Designing a minibinder against ribosomal protein bS6

The binder covers a face of beta strands and neighboring loops on small ribosomal subunit protein bS6 from Chloroflexota. This surface mixes hydrophobic side chains with charged ones and exposed backbone groups.

Target sequence: MHKYELVCIIHPDLDEVAFNDSVEKIQGWIKELNGEVEKTDVWGRRRLAYPIKKQREGQYVLFTTSLPPTSVVGLEQNLRFLEPLMRHMITAVD

Starting binder, a helical design of 79 residues: NRREILALVARFVPSDEAGRAAKLVMRRMKKGRLSRKALRKLARKIIKKVKKNHPNLFESEEEEEEIEEELVEELAEIQ

Computed backbone of the complex, before any changes:
């Protein structure tokens, strides 16, 4: 078990219900992979650095979690199935 | 400072490069405050890697330079 910080940037057009469903889905995948979600911090709407399509923003969420290191690849694979997820970043804490 | 680095890198770097970029920034800043010249080298390394893997991400070379400079300023502010 190692501690990880997962930052997710979720599509800005999701309403509150769809946003919460996305967060719960990520939490569920962590648990399915023998992980534990210690904390979920919603950072709110923030702009992206790239005006690639003339101004973009996203809804930022930080998950503080514990996972077996061997589960990280599986988590990243599952995150690809979450259509409204625009960007993710997972970093080991320890 | 760690959370600030994570938020900053996630804002600038696509998913496939973001974790590596965050580790690089944390490793470079762990050794002490970086000079402005060192920050430019770090930002350029990150942005060049992003462009290599995402060649159409920037609309122009001018946009690329502006984003690189913004990254330098943000890195300077968080250290």
């Amino acid at each position: 078990m190692h501690k990880y910080e997962l930052v997710c940037i979720i599509h800005p057009d999701l309403d509150e219900v769809a946003f919460n469903d996305s967060v719960e889905k990520i939490q569920g995948w962590i648990k399915e992979l023998n992980g534990e979600v210690e904390k979920t911090d919603v950072w709110g709407r923030r702009r992206l650095a790239y005006p690639i399509k003339k101004q973009r923003e996203g809804q930022y969420v930080l998950f503080t979690t514990s996972l077996p290191p061997t589960s990280v690849v599986g988590l990243e694979q599952n995150l690809r199935f979450l259509e409204p997820l625009m960007r993710h970043m997972i970093t080991a804490v320890d | 400072n760690r959370r600030e680095i994570l938020a900053l890198v996630a804002r600038f770097v696509p998913s496939d490069e973001a974790g590596r970029a965050a580790k690089l920034v944390m490793r470079r800043m762990k050794k002490g405050r970086l000079s402005r010249k060192a920050l430019r080298k770090l930002a350029r390394k990150i942005i060049k890697k992003v462009k290599k893997n995402h060649p159409n991400l920037f609309e122009s070379e001018e946009e690329e330079e502006e984003i690189e400079e913004e990254l330098v300023e943000e890195l300077a502010e968080i250290q």

All structures and binding effects here are computed estimates, untested by experiment. Each variant mutates the binder in the best design so far and is compared with that design.

Problem: Does R2->M leave predicted binding unchanged?

Solution: No, predicted binding drops sharply. In the binder's first helix, R2 forms a salt bridge with target E5, hydrogen-bonds to the backbone of A92 and rests against V93. The methionine variant cannot be placed reliably on the target, probably because an uncharged, nonpolar side chain cannot replace those polar links.

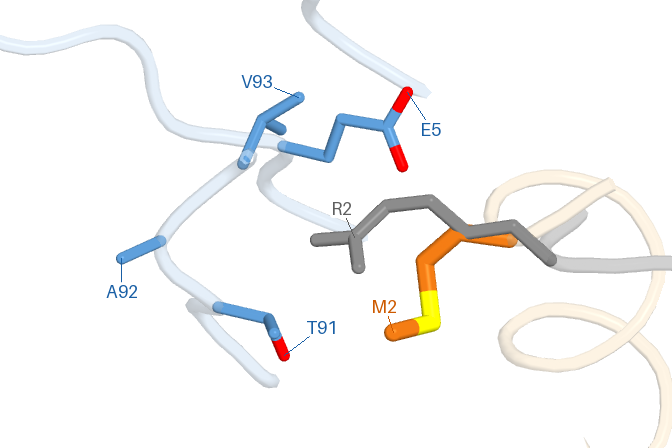
R2->M is shown with the old side chain in gray, the new one in orange, and target E5, T91, A92 and V93 in blue. Each close-up shows one of several predicted models, with close polar atoms joined by dashes; the discussion ignores those that don't recur across predictions.

Problem: Is the R11->K variant predicted to be the better binder?

Solution: Yes, it is predicted to be far better, and the mutation is carried forward. Both residues, late in the first helix, lie against target R47, L48 and A49 and hydrogen-bond through their backbone to A49 and R87. Charge and contacts are alike, so they do not explain the gain.

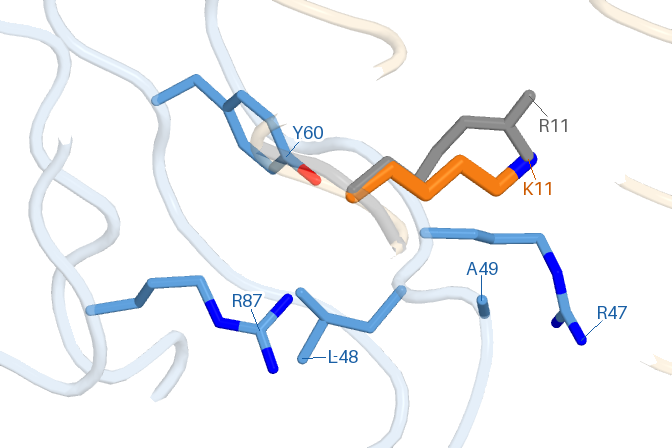
R11->K is shown with target R47, L48, A49, Y60 and R87.

Problem: How would A18->F change the interaction with the target?

Solution: It is predicted to weaken it greatly. A18, in the binder's second helix, touches target M89. Phenylalanine also reaches target V7 and T91, but binder L6 and V9 lose contact with M89, and binder R2 loses its bond to A92. The ring seems to crowd out the first helix.

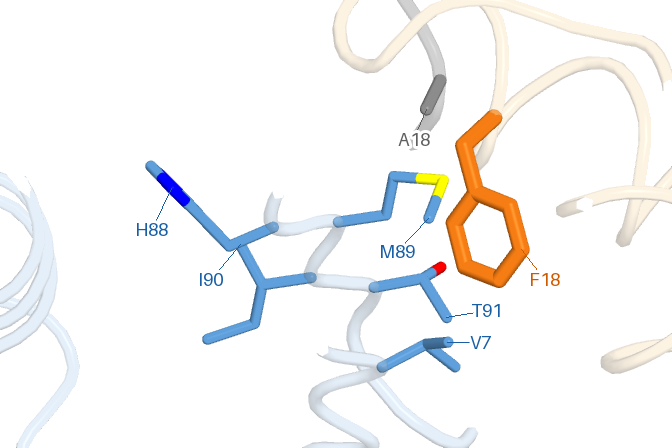
A18->F is shown with target V7, M89 and T91.

Problem: True or false: P14->D would cost the binder some of its binding.

Solution: True; a large loss is predicted. Binder P14, in the loop after the first helix, only grazes target Y50 and R87, yet with aspartate no dependable bound arrangement emerges. Proline restricts the backbone and may hold this loop in shape for its neighbors.

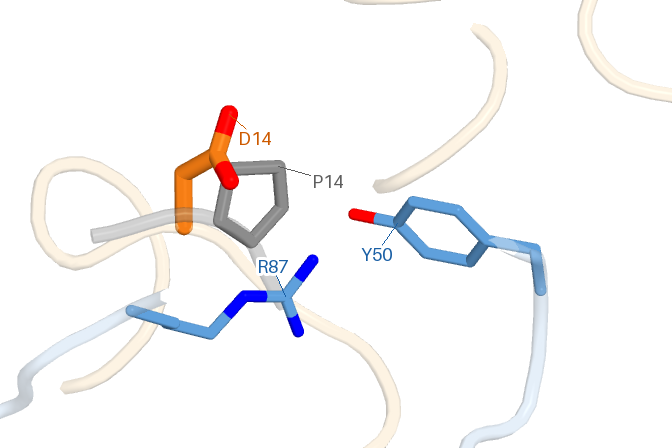
P14->D is shown with target Y50 and R87.

Problem: Does N56->D leave predicted binding unchanged?

Solution: No, predicted binding falls steeply. Neither residue at this loop position keeps contact with the target. Elsewhere, binder E70 gains a salt bridge with target R47, while binder K11 comes close to that same positive charge. Repulsion may contribute, but the cause is unclear.

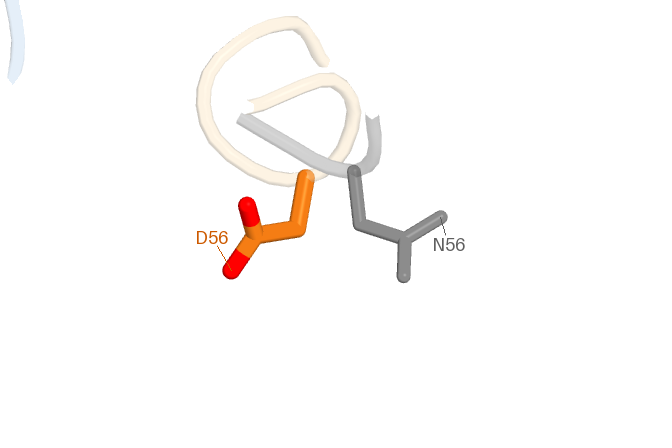
N56->D is shown with no target residue close enough to draw.

Problem: Is the V13->A variant predicted to be the better binder?

Solution: No, it is predicted to be far worse. Either loop residue hydrogen-bonds through its backbone to target R87, but with alanine, binder K11 loses its own backbone bond to R87. Branched valine may steady the loop around this arginine.

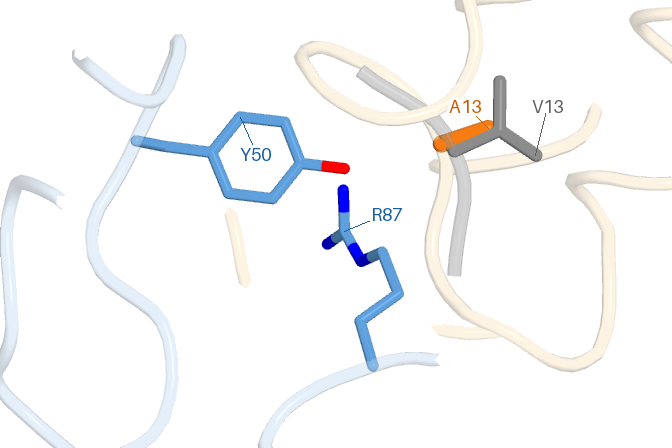
V13->A is shown with target Y50 and R87.

Problem: How would A10->L change the interaction with the target?

Solution: It is predicted to strengthen it, and the mutation is kept alongside K11. In the first helix, A10 touches target M89 and makes a backbone hydrogen bond to R87. Leucine keeps both and also nestles against target V7, I9, R87 and H88, apparently filling a largely hydrophobic space.

Nearby contacts shift too. Binder R2 gains a hydrogen bond to target T91 but loses its packing against E5, and binder R3 moves its salt bridge from target D41 to E5. Binder L6 reaches target V7, while binder V9 leaves M89.

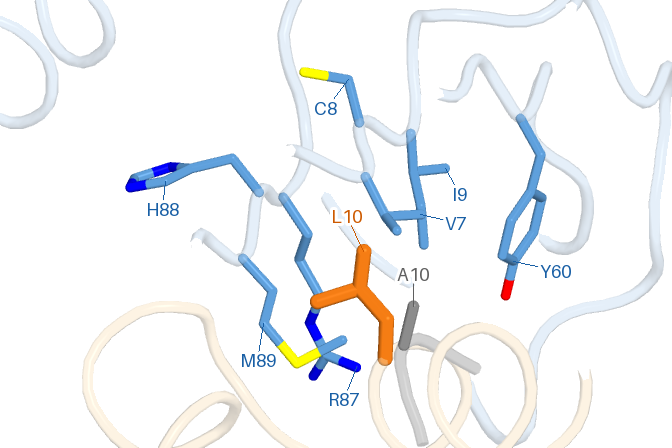
A10->L is shown with target V7, I9, R87, H88 and M89.

Problem: True or false: with L10 in place, V13->A would cost the binder some of its binding.

Solution: True; the predicted loss is again large. The backbone bond to target R87 survives, but binder R3 approaches the like charge of target K39, and binder R2 leaves target V93. Different contacts suffer this time, suggesting that valine supports the binder's overall fit.

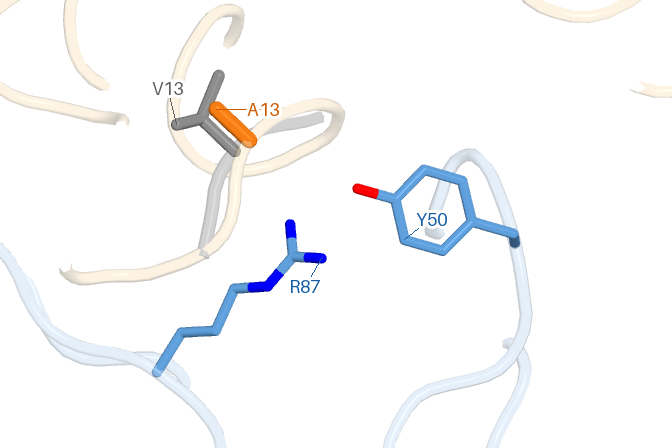
V13->A is shown beside target Y50 and R87.

Problem: Does S15->T leave predicted binding unchanged?

Solution: Yes, predicted binding is about the same, and the binder keeps S15. Both loop residues touch target H88 and hydrogen-bond to its backbone. Threonine preserves the short reach of the hydroxyl, and its extra methyl appears to be tolerated.

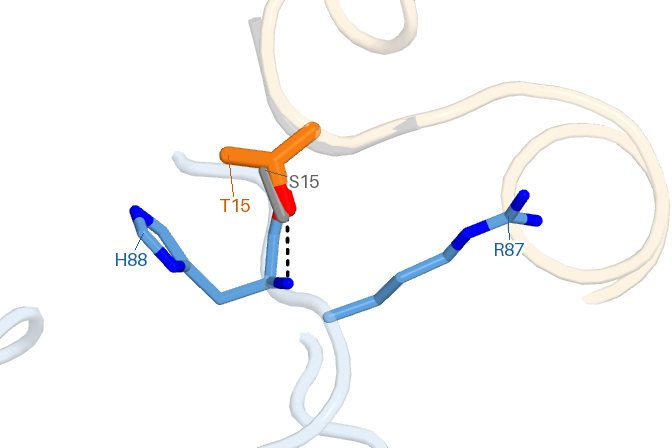
S15->T is shown with target R87 and H88.

Problem: Is the K11->Y variant predicted to be the better binder?

Solution: No, it is predicted to be much worse. Tyrosine still touches target L48 and A49, adds R47 and keeps the backbone bond to R87, but those to A49 and Y60 disappear. Binder A7 also loses its bond to Y60, binder P14 leaves R87, and binder R3 switches from target E5 to D41. The bulky ring may push the backbone out of position.

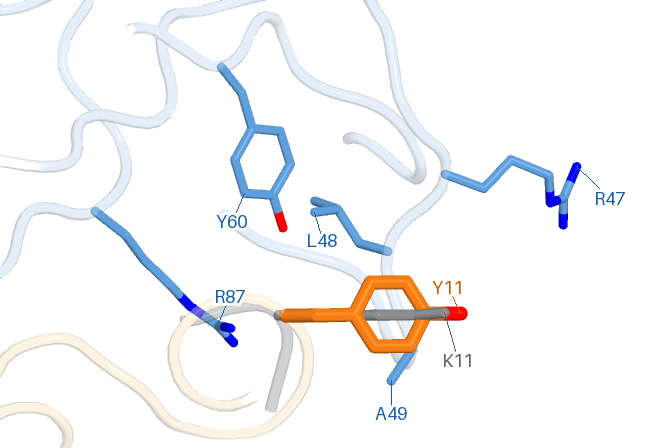
K11->Y is shown with target R47, L48, A49, Y60 and R87.

Problem: How would R20->Q change the interaction with the target?

Solution: It is predicted to change little, so the binder keeps R20. Neither residue at this second-helix position has a lasting target contact, which probably explains the tolerance. Binder K11 loses its backbone bond to target A49 without evident cost.

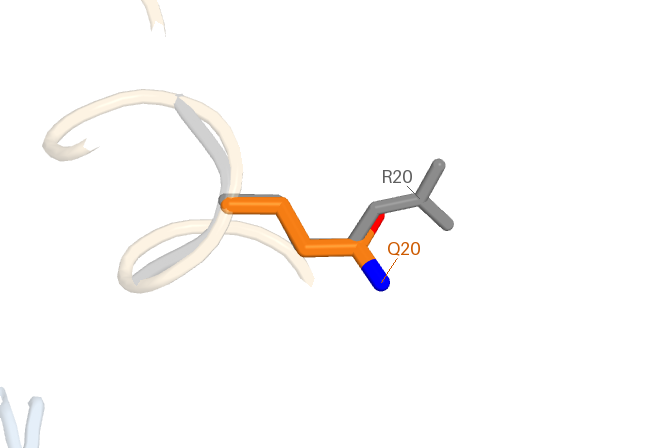
R20->Q is shown with no target residue near enough to draw.

Problem: True or false: L57->V would cost the binder some of its binding.

Solution: False; predicted binding is roughly retained, and L57 stays. Both loop residues lean on target Y50, so a smaller hydrophobic side chain seems sufficient. Binder R3 nears target K39 here too, suggesting that this approach alone need not be costly.

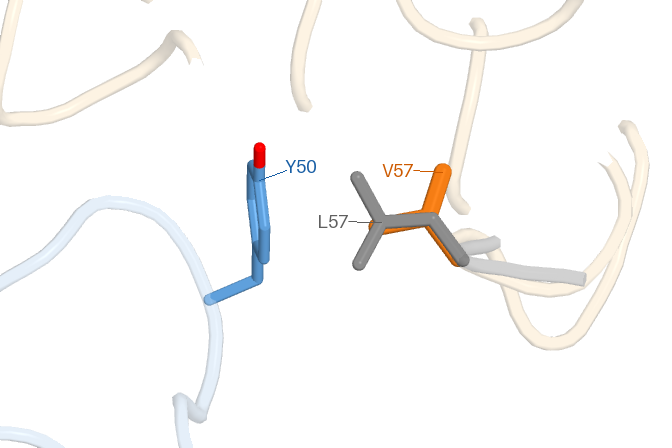
L57->V is shown with target Y50.

Problem: Does F12->Q leave predicted binding unchanged?

Solution: No, predicted binding goes far down. F12 ends the binder's first helix, touching target A49 and hydrogen-bonding through its backbone to Y50. The glutamine variant has no trustworthy placement. Glutamine could offer the same backbone bond, so losing the hydrophobic ring is the likelier cause.

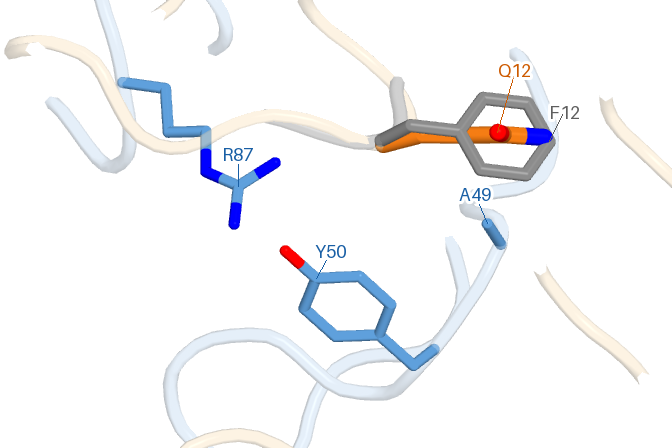
F12->Q is shown with target A49, Y50 and R87.

Problem: Is the R3->W variant predicted to be the better binder?

Solution: No, it is predicted to be far worse. Like arginine, tryptophan at this first-helix position lies against target W43 and L62, but it cannot form the salt bridge with E5. Binder R2 trades packing against target V93 for E5, and binder A7 loses its bond to target Y60. The site appears to reward positive charge as well as packing.

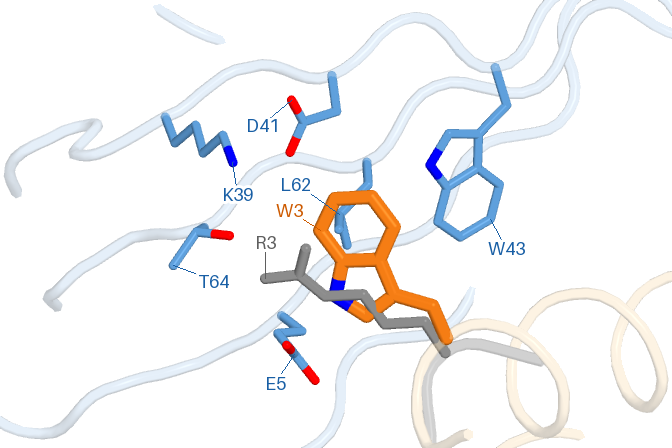
R3->W is shown with target E5, D41, W43 and L62.

Problem: How would L6->R change the interaction with the target?

Solution: It is expected to weaken it severely. L6, in the first helix, sits against target E5, V7 and M89. Arginine touches M89 and T91 and forms a salt bridge with E5, but leaves V7. Binder R2 loses its own bridge to E5 and its hydrogen bonds to target T91 and A92, so the new arginine seems to displace a better-connected one.

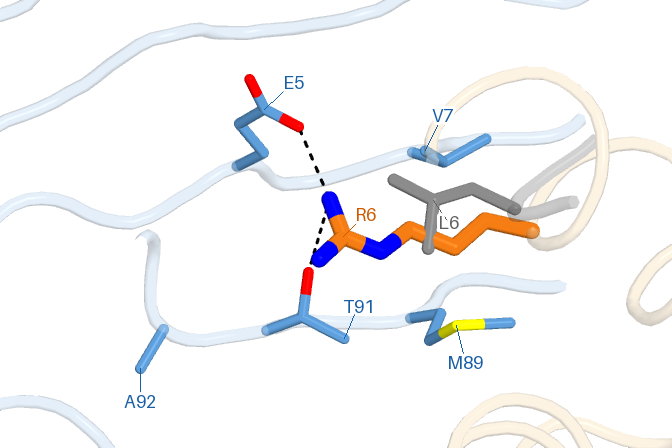
L6->R is shown with target E5, V7, M89, T91 and A92.

Problem: True or false: L6->Y would cost the binder some of its binding.

Solution: True; a loss is predicted, though a smaller one than with arginine. Tyrosine keeps leucine's partners, touches target T91, and hydrogen-bonds to E5 and T91. However, binder R2 loses its links to target T91, A92 and V93. Again, a longer side chain appears to gain contacts at R2's expense.

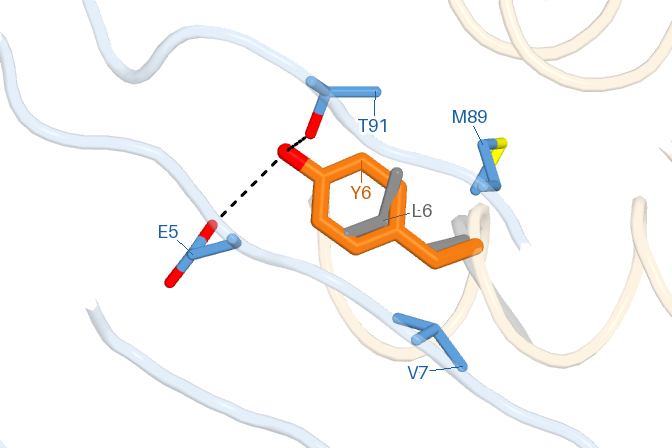
L6->Y is shown with target E5, V7, M89 and T91.

Problem: Does S15->Q leave predicted binding unchanged?

Solution: No, predicted binding declines sharply. Glutamine keeps serine's contacts with target H88 and adds a hydrogen bond to its side chain. Yet binder K11 loses its bond to target R87, binder P14 leaves R87, and binder F58 leaves target Y50. Accommodating the longer side chain may shift the loop.

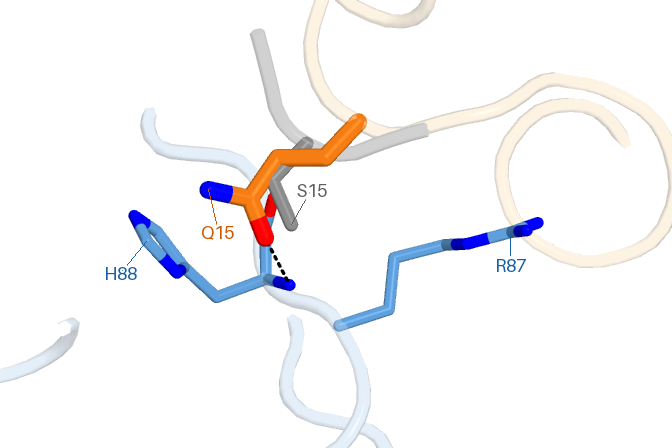
S15->Q is shown with target R87 and H88.

Problem: Is the S15->H variant predicted to be the better binder?

Solution: No, it is predicted to be far worse. Serine fits closely against target H88, whereas histidine yields no reliable complex to inspect. Together with threonine and glutamine, this suggests that the position suits a small hydrogen-bonding side chain.

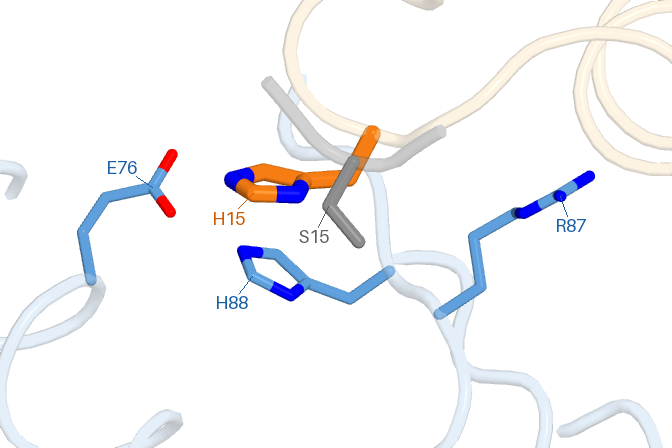
S15->H is shown with target E76, R87 and H88.

The best design overall carries A10->L + R11->K. It is predicted to bind far better than the start, and its interface is modeled with confidence.

Final sequence: NRREILALVLKFVPSDEAGRAAKLVMRRMKKGRLSRKALRKLARKIIKKVKKNHPNLFESEEEEEEIEEELVEELAEIQ

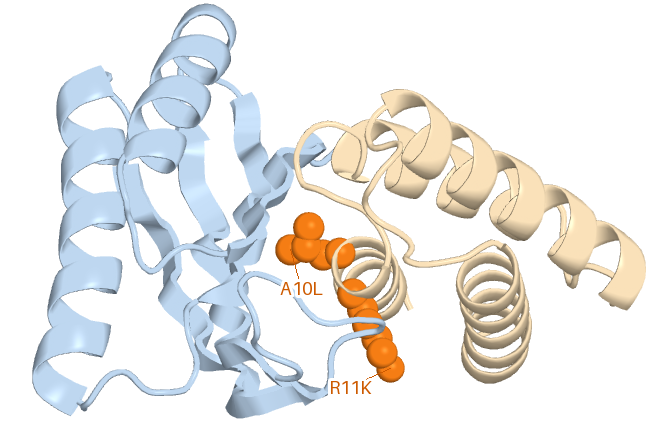
The final complex is shown with the target in pale blue, the binder in pale orange and the side chains from A10->L + R11->K as orange spheres.

The predictions favor an interface carried by the binder's first helix and the following loop. Arginines at positions 2 and 3 pair with target E5, while leucines at 6 and 10 cover the hydrophobic patch around target V7 and M89. Lysine is preferred to arginine or tyrosine at 11, and phenylalanine to glutamine at 12, where the backbone bonds to target A49, Y50, Y60 and R87. The loop does best with V13, P14 and a small hydroxyl side chain at 15 facing target H88. Hydrophobic binder residues 57, 58 and 67 meet target Y50, with leucine or valine serving at 57.

The predictions disfavor bulk at binder positions 15 and 18, longer side chains at 6, removing either arginine beside target E5, and aspartate at 14 or 56. Added contacts tend not to pay when they disturb the hydrogen bonds of binder R2 or those around target R87.